Biochemist: The target is the bacterial tRNA threonylcarbamoyladenosine biosynthesis protein TsaE: MEYFSNSPEDTKGFAFSFSKKINCGQIIALIGDLGSGKTTFSKGFAKGLGIENTVSSPTFKLVSEYHNEFSLFHIDCYRLEDVNEFLIIGGQELLSNREAVILIEWPERIKPLWEKDWIYVYFEHDDKNSNKRKIIIKDSVK

The starting design is a 69-residue minibinder: RLRKYFARIRFDFPDGRMLILIYLLVPEDGDEEALQALVQERIEEALDEIPHPEEVEVSVQILGSRPAN

Modelled complex:
């Protein structure tokens, strides 16, 4: 599925609607360069799940749990050097949690742990318009 | 030279919880006070994001460390 976003507000709105289709036990991996809209998507996604907290990704935070009816784990791998650091913080246990939704920024840092049943969301800049993004969702399961 | 620490900070309140996992960069020749001060700073930053931090219990666990590059 492809979606063309014209603004940060459009990206949040799309993420909000997308989150309504997501169930516990699903892992969403966000792939794209700095400034491609991943954190903006994450904010809209969390809001669509009923999370009232503002999702943030300061460089020192690696994982945040936002608990509502269920838990959303927001994982930002940007500052991880390799998969071993992810294991130190208990990342495998996080990925095995079937009672939570997991949202991963910079999943390339943990590429050896990727699985086919994850939902992969790709963010591409529009070279002609800095506010436009192309969002590509790849879900190879169902 | 810096050392990268990984920490879990758990916030428990009567009607919920919040958990964050963070990293901290501390000089290799720094003492335990430097680590504790940085941990405390991160706790205070996280508490400022919580609307009503009454009766919050805070737990910290150092998960590991490694030299930073």
């Amino acid at each position: 599925m492809e979606y063309f976003s014209n603004s940060p507000e459009d990206t949040k709105g799309f993420a909000f609607s997308f989150s309504k289709k997501i169930n516990c036990g699903q892992i969403i991996a966000l792939i794209g360069d700095l400034g491609s809209g991943k954190t903006t998507f994450s904010k809209g996604f969390a809001k669509g799940l009923g999370i009232e907290n503002t999702v943030s990704s300061p460089t020192f935070k690696l994982v945040s749990e936002y608990h509502n009816e269920f838990s959303l784990f927001h994982i930002d791998c940007y500052r991880l050097e390799d998969v071993n650091e992810f294991l130190i913080i208990g990342g495998q246990e996080l990925l095995s949690n079937r009672e939570a939704v997991i949202l991963i920024e910079w999943p390339e840092r943990i590429k050896p742990l990727w699985e086919k049943d994850w939902i992969y969301v790709y963010f591409e800049h529009d070279d002609k318009n800095s506010n436009k993004r192309k969002i590509i969702i790849k879900d190879s399961v169902k | 030279r810096l050392r990268k620490y990984f920490a879990r900070i758990r916030f428990d309140f009567p009607d919920g919880r919040m958990l964050i996992l963070i990293y901290l960069l501390v000089p290799e020749d720094g003492d335990e006070e430097a680590l504790q001060a940085l941990v405390q700073e991160r706790i205070e930053e996280a508490l400022d994001e919580i609307p009503h931090p009454e009766e919050v219990e805070v737990s910290v666990q150092i998960l590991g460390s490694r030299p930073a590059n």

How does it sit?

Structural biologist: Every structure and binding outcome here is computed, not measured. The binder's second strand pairs with a target strand, making backbone hydrogen bonds from L19, L21 and Y23 to the target's F60 to E65 stretch. Binder F6 rests against target L62, E85, I88 and I89. Binder K4 forms salt bridges with target E81 and E85, and binder R66 with E85.

Biochemist: I need something at least as good as our working design, the best so far. Does E to A at position 49, L to V at 63 and R to K at 66 clear that bar?

Structural biologist: No, it is predicted to fall short. Lysine keeps the charge that paired with target E85, but the variant has no reliable pose, so the cause is unclear.

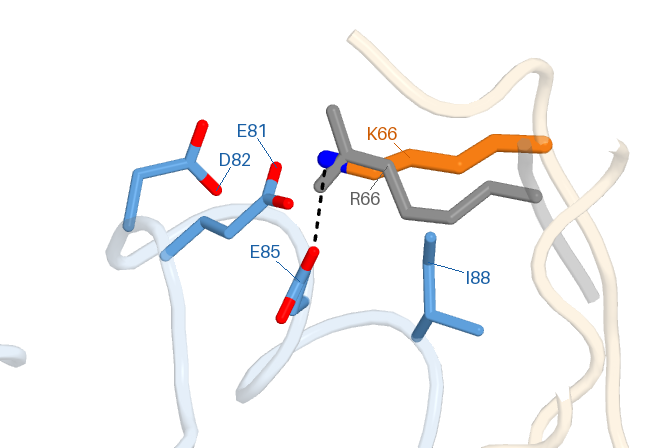
R to K at 66 near target E81, D82, E85 and I88, with the old side chain gray, the new one orange and target residues blue. In every panel, a dashed line is a polar contact in that particular model; the description keeps to bonds found in a majority of the models.

Biochemist: Imagine changing only L to P at position 21. How would affinity compare?

Structural biologist: Far lower, by prediction, with no dependable pose. Binder L21 hydrogen-bonds through its backbone to target L62 and V63. Proline lacks an amide hydrogen and fits strands poorly, so it probably breaks the pairing.

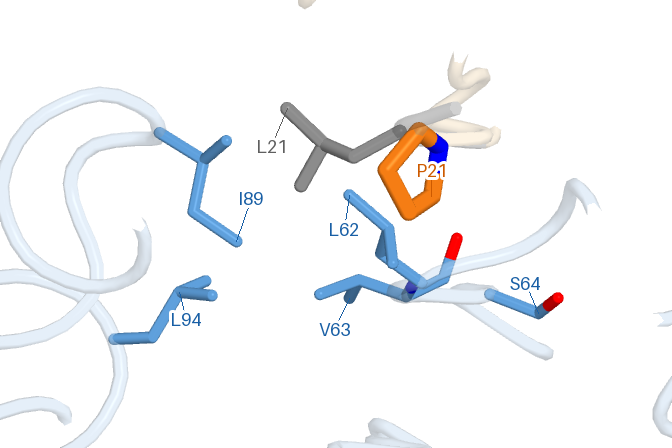
L to P at 21, laid onto the earlier pose, near target L62, V63 and I89.

Biochemist: For tighter binding, is I to V at position 9, H to N at 52 and Q to E at 61 worth synthesizing?

Structural biologist: No, it is expected to bind worse, and its placement is uncertain. None of these residues steadily touched the target, so contacts don't explain it.

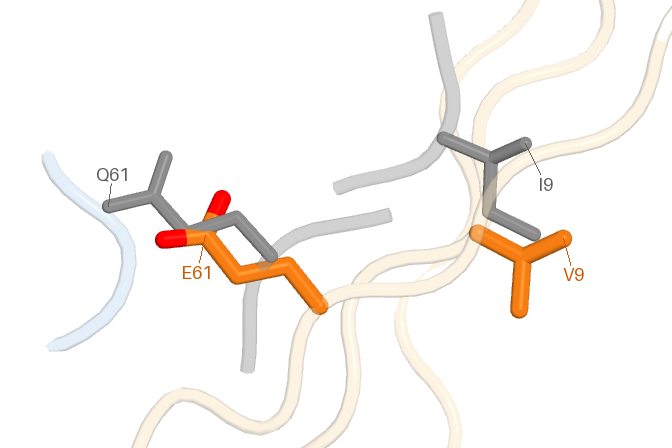
I to V at 9 and Q to E at 61, with no target residue close enough to draw.

Biochemist: Which way does affinity move with F to H at position 6, L to I at 21 and R to F at 66?

Structural biologist: Downward in the prediction, without a trustworthy pose. Histidine is more polar against target L62, I88 and I89, isoleucine reshapes a strand contact, and phenylalanine cannot form the E85 salt bridge. Any could contribute.

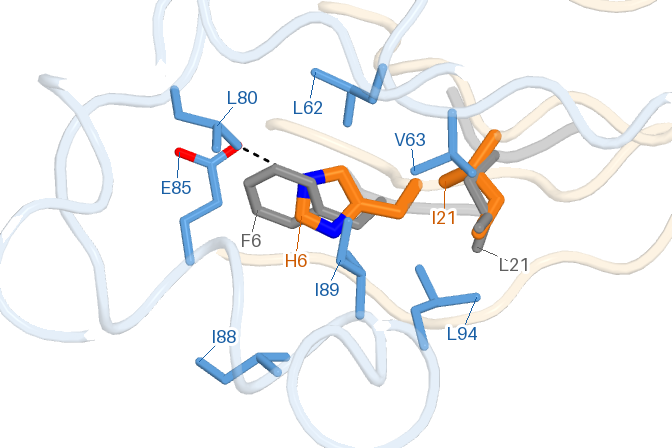
L to I at 21 and F to H at 6 near target L62, V63, E85 and I89.

Biochemist: What happens if we go with A to V at position 46?

Structural biologist: Predicted binding improves greatly, and this becomes the working design. In the binder's helix, alanine made no lasting contact, whereas the larger valine reaches target V55. Binder L19 and L21 lose their backbone bonds, while M18 gains one to target H67 and R17 meets N68. The strand appears to slip by one residue, so the gain may extend beyond one hydrophobic contact.

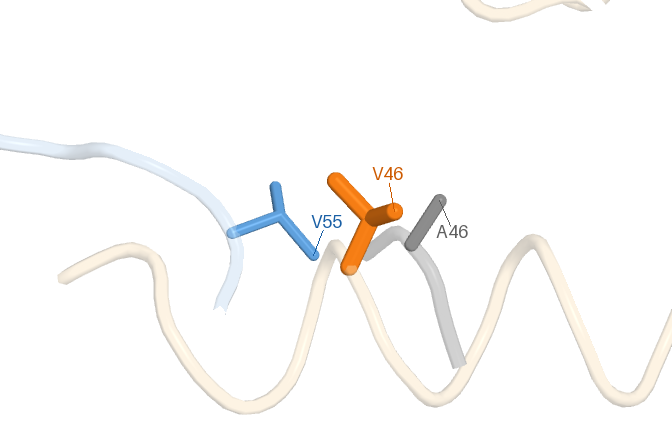
A to V at 46 beside target V55.

Biochemist: Does R to K at position 17 at least match that design?

Structural biologist: No, it is predicted to fall far short. This second-strand residue moves from target N68 to H67, the pose shifts, and binder M18 loses its hold on H67. Losing that end of the pairing may be the cost.

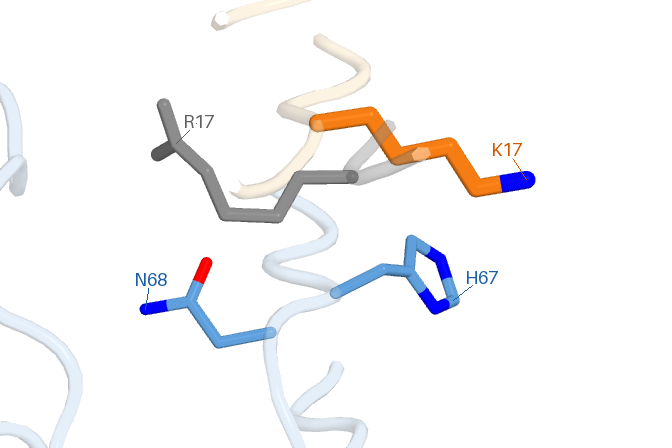
R to K at 17 near target H67 and N68.

Biochemist: Picture F to E at position 6, R to Y at 8 and M to L at 18. How would affinity compare?

Structural biologist: Much lower in the model, with no credible pose. Glutamate would put a negative charge by target E85 and its hydrophobic neighbours. That is a plausible cause, but the other substitutions aren't separated from it.

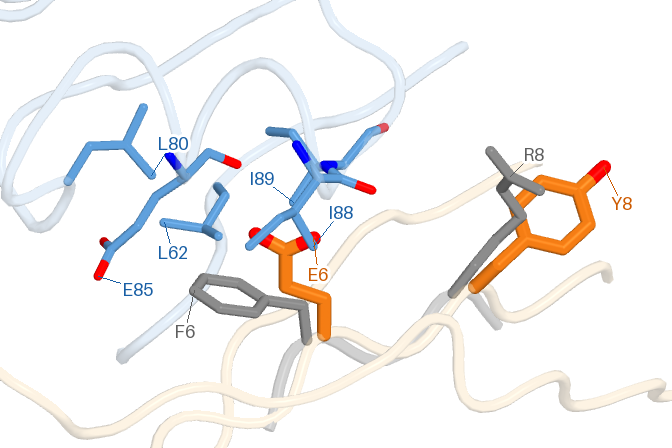
F to E at 6 and R to Y at 8, laid onto the earlier pose, near target L62, E85, I88 and I89.

Biochemist: Is R to P at position 1, P to A at 27 and H to N at 52 worth making?

Structural biologist: Likely yes: predicted binding is better, and all three carry forward. Positions 1 and 52 are in loops and 27 is in the second strand. None holds the target before or after, so the interface offers no explanation.

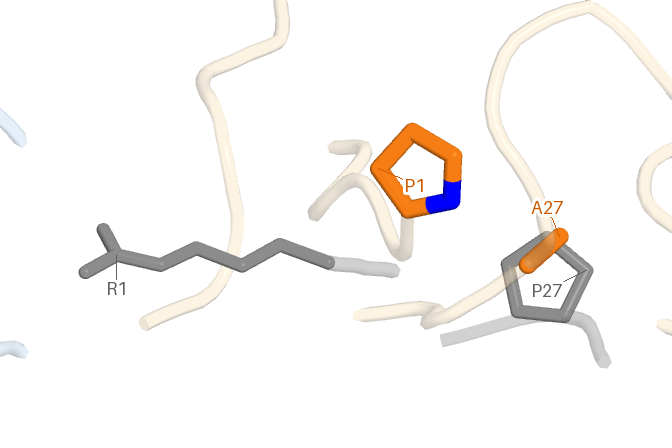
R to P at 1 and P to A at 27, with no target residue within drawing range.

Biochemist: Where does affinity go with L to Y at position 19, L to E at 24 and R to K at 42?

Structural biologist: Down, as modelled. Binder Y19 adds contact with target V55. E24 gains a salt bridge to target R79 but sits near the like-charged E85, and K42 loses arginine's hydrogen bond to target T59. Those costs may outweigh the additions.

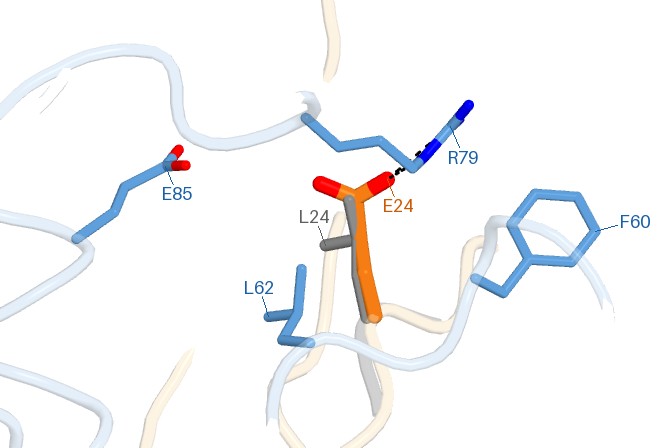
L to E at 24 among target F60, L62, R79 and E85.

Biochemist: What happens with F to Y at position 6, I to E at 20 and L to V at 63?

Structural biologist: Predicted binding gets much weaker. Binder Y6 keeps its packing and adds a hydrogen bond to target E85. However, E20 places a negative charge beside target E65, and the shorter V63 loses target I89, only grazing I88. Repulsion and lost packing are both suspects.

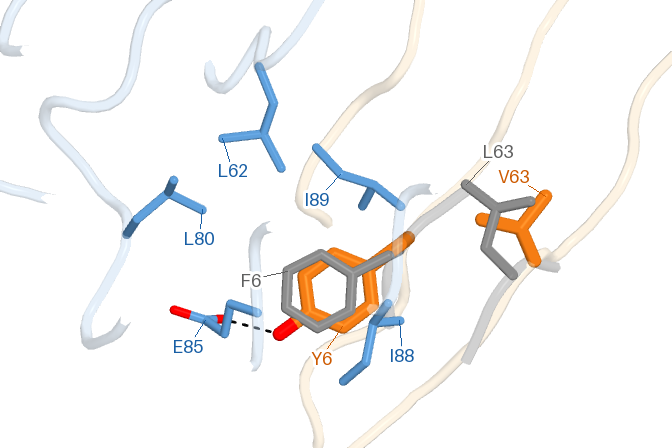
F to Y at 6 and L to V at 63 near target L62, E85, I88 and I89.

Biochemist: Does M to Y at position 18 measure up to the working design?

Structural biologist: No, it is computed to bind worse. Tyrosine keeps the backbone bond and packing with target H67, and adds a hydrogen bond and packing with E65. The contacts don't account for the decline.

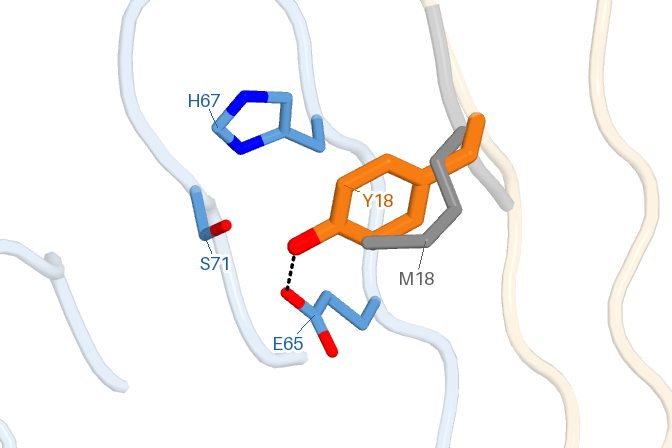
M to Y at 18 near target E65 and H67.

Biochemist: Imagine the present working design with only R to K at position 17. How would affinity compare?

Structural biologist: Predicted affinity is comparable, and we keep arginine. Lysine stays on target N68, while the contact with target V55 passes from binder V46 to L21. This substitution was very costly before positions 1, 27 and 52 changed, so its effect seems to depend on the background.

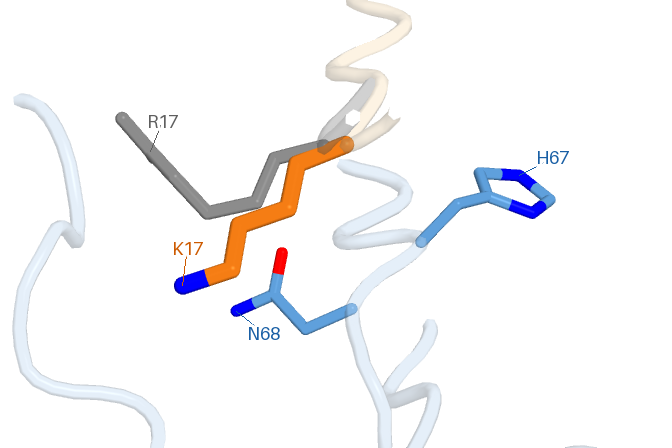
R to K at 17 beside target H67 and N68.

Biochemist: Is F to R at position 6, M to Q at 18 and R to P at 66 worth synthesizing?

Structural biologist: No, the prediction is weaker binding. Binder Q18 holds target H67 as before. R6 bridges to target E85 but gives up L62 and I88, and P66 loses the salt bridges to D82 and E85. Binder L24 also lets go of target F60 and L62. One new charge pair apparently cannot cover those losses.

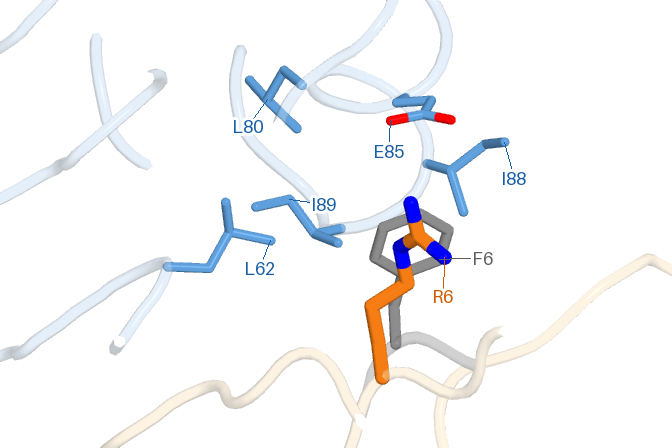
F to R at 6 near target L62, E85, I88 and I89.

Biochemist: Which direction does affinity take with L to M at position 24?

Structural biologist: It is predicted to stay put, so leucine remains. Methionine preserves the backbone bond to target F60 and the packing on L62, and also reaches R79. Either hydrophobic side chain seems to serve.

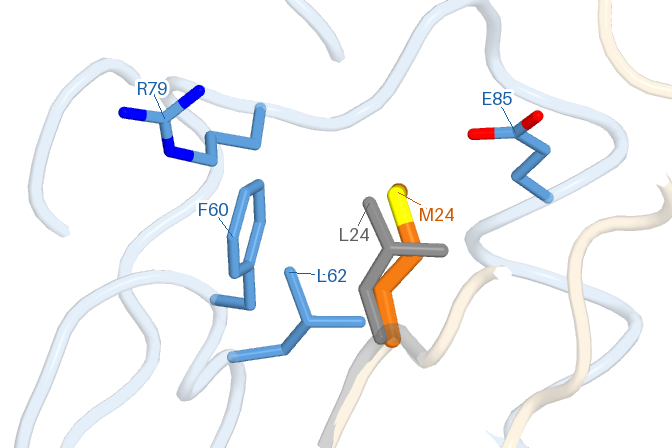
L to M at 24 among target F60, L62, R79 and E85.

Biochemist: What if we go with N to R at position 69?

Structural biologist: Modelled binding is roughly unchanged, and asparagine stays. Either residue at the binder's tail only brushes target E81, so the added charge finds no steady partner.

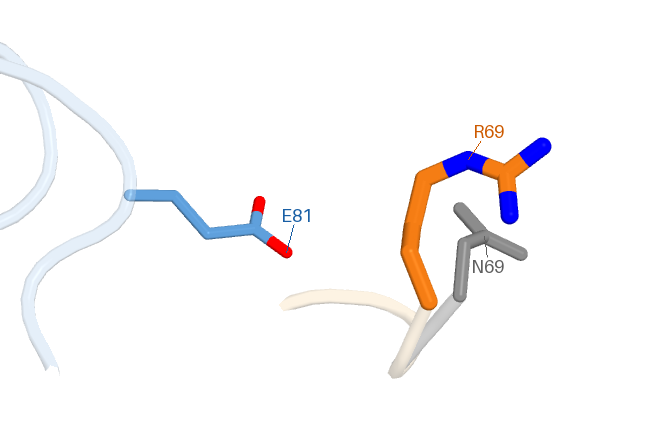
N to R at 69 near target E81.

Biochemist: Does I to V at position 20 clear the bar?

Structural biologist: Yes, it is predicted to match the working design, though it doesn't replace it. Both residues suit a strand, bond through the backbone to target E65 and lie against it. The extra carbon seems dispensable.

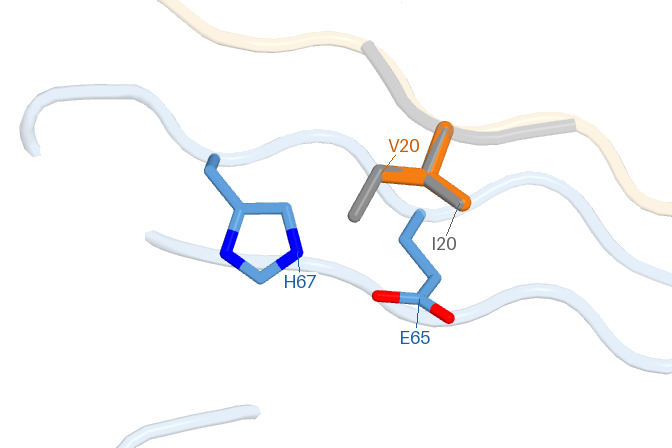
I to V at 20 near target E65 and H67.

Biochemist: Suppose the only difference is K to M at position 4. How would affinity compare?

Structural biologist: It is expected to be lower. Methionine is similar in size but uncharged, so the first strand loses its salt bridges to target E81 and E85. Binder R66 also loses its bridge to D82. Positive charge seems to matter here.

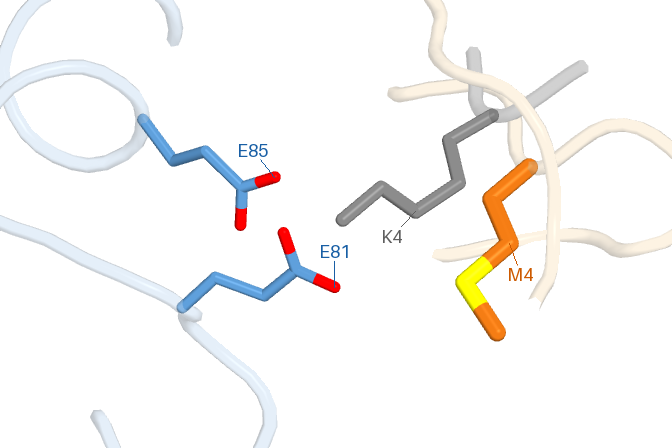
K to M at 4 near target E81 and E85.

Biochemist: Is F to M at position 6 worth making?

Structural biologist: No, it is predicted to bind worse. Methionine still touches target E85, I88 and I89 but misses L62, and binder V46 loses target V55. The ring probably fills this patch better than a flexible chain.

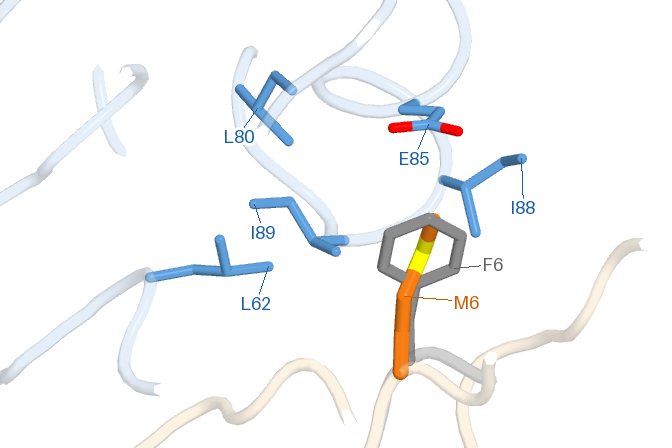
F to M at 6 near target L62, E85, I88 and I89.

Biochemist: Which design is best overall?

Structural biologist: The one with A to V at 46, R to P at 1, P to A at 27 and H to N at 52. It has a confidently modelled interface and far better predicted binding than the start: PLRKYFARIRFDFPDGRMLILIYLLVAEDGDEEALQALVQERIEEVLDEIPNPEEVEVSVQILGSRPAN

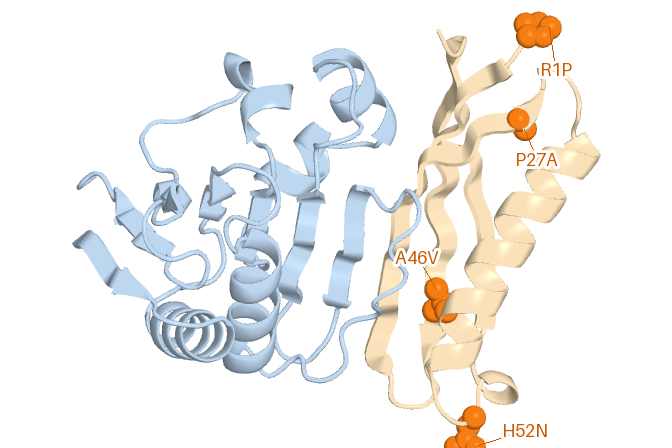
The whole final complex, target pale blue and binder pale orange, with side chains that differ from the start as orange spheres.

Biochemist: So what does this target want?

Structural biologist: The predictions favor an unbroken strand, with binder M18, I20, I22 and L24 bonding through their backbones to target H67, E65, L62, V63 and F60. Valine is tolerated at 20 and methionine at 24. They favor phenylalanine at 6 against target L62, I88 and I89, valine at 46 against V55, and positive K4 and R66 facing the acidic E81, D82 and E85. Binder L63 on target I89 and R42 on T59 look worth keeping, though, like R66, they only changed in combinations.

Avoid proline in the paired stretch, tyrosine at 18, and methionine at 4 or 6. Acidic residues near target E65 or E85 also look risky, although that evidence comes from combined substitutions. Extra contacts alone do not guarantee better predicted binding.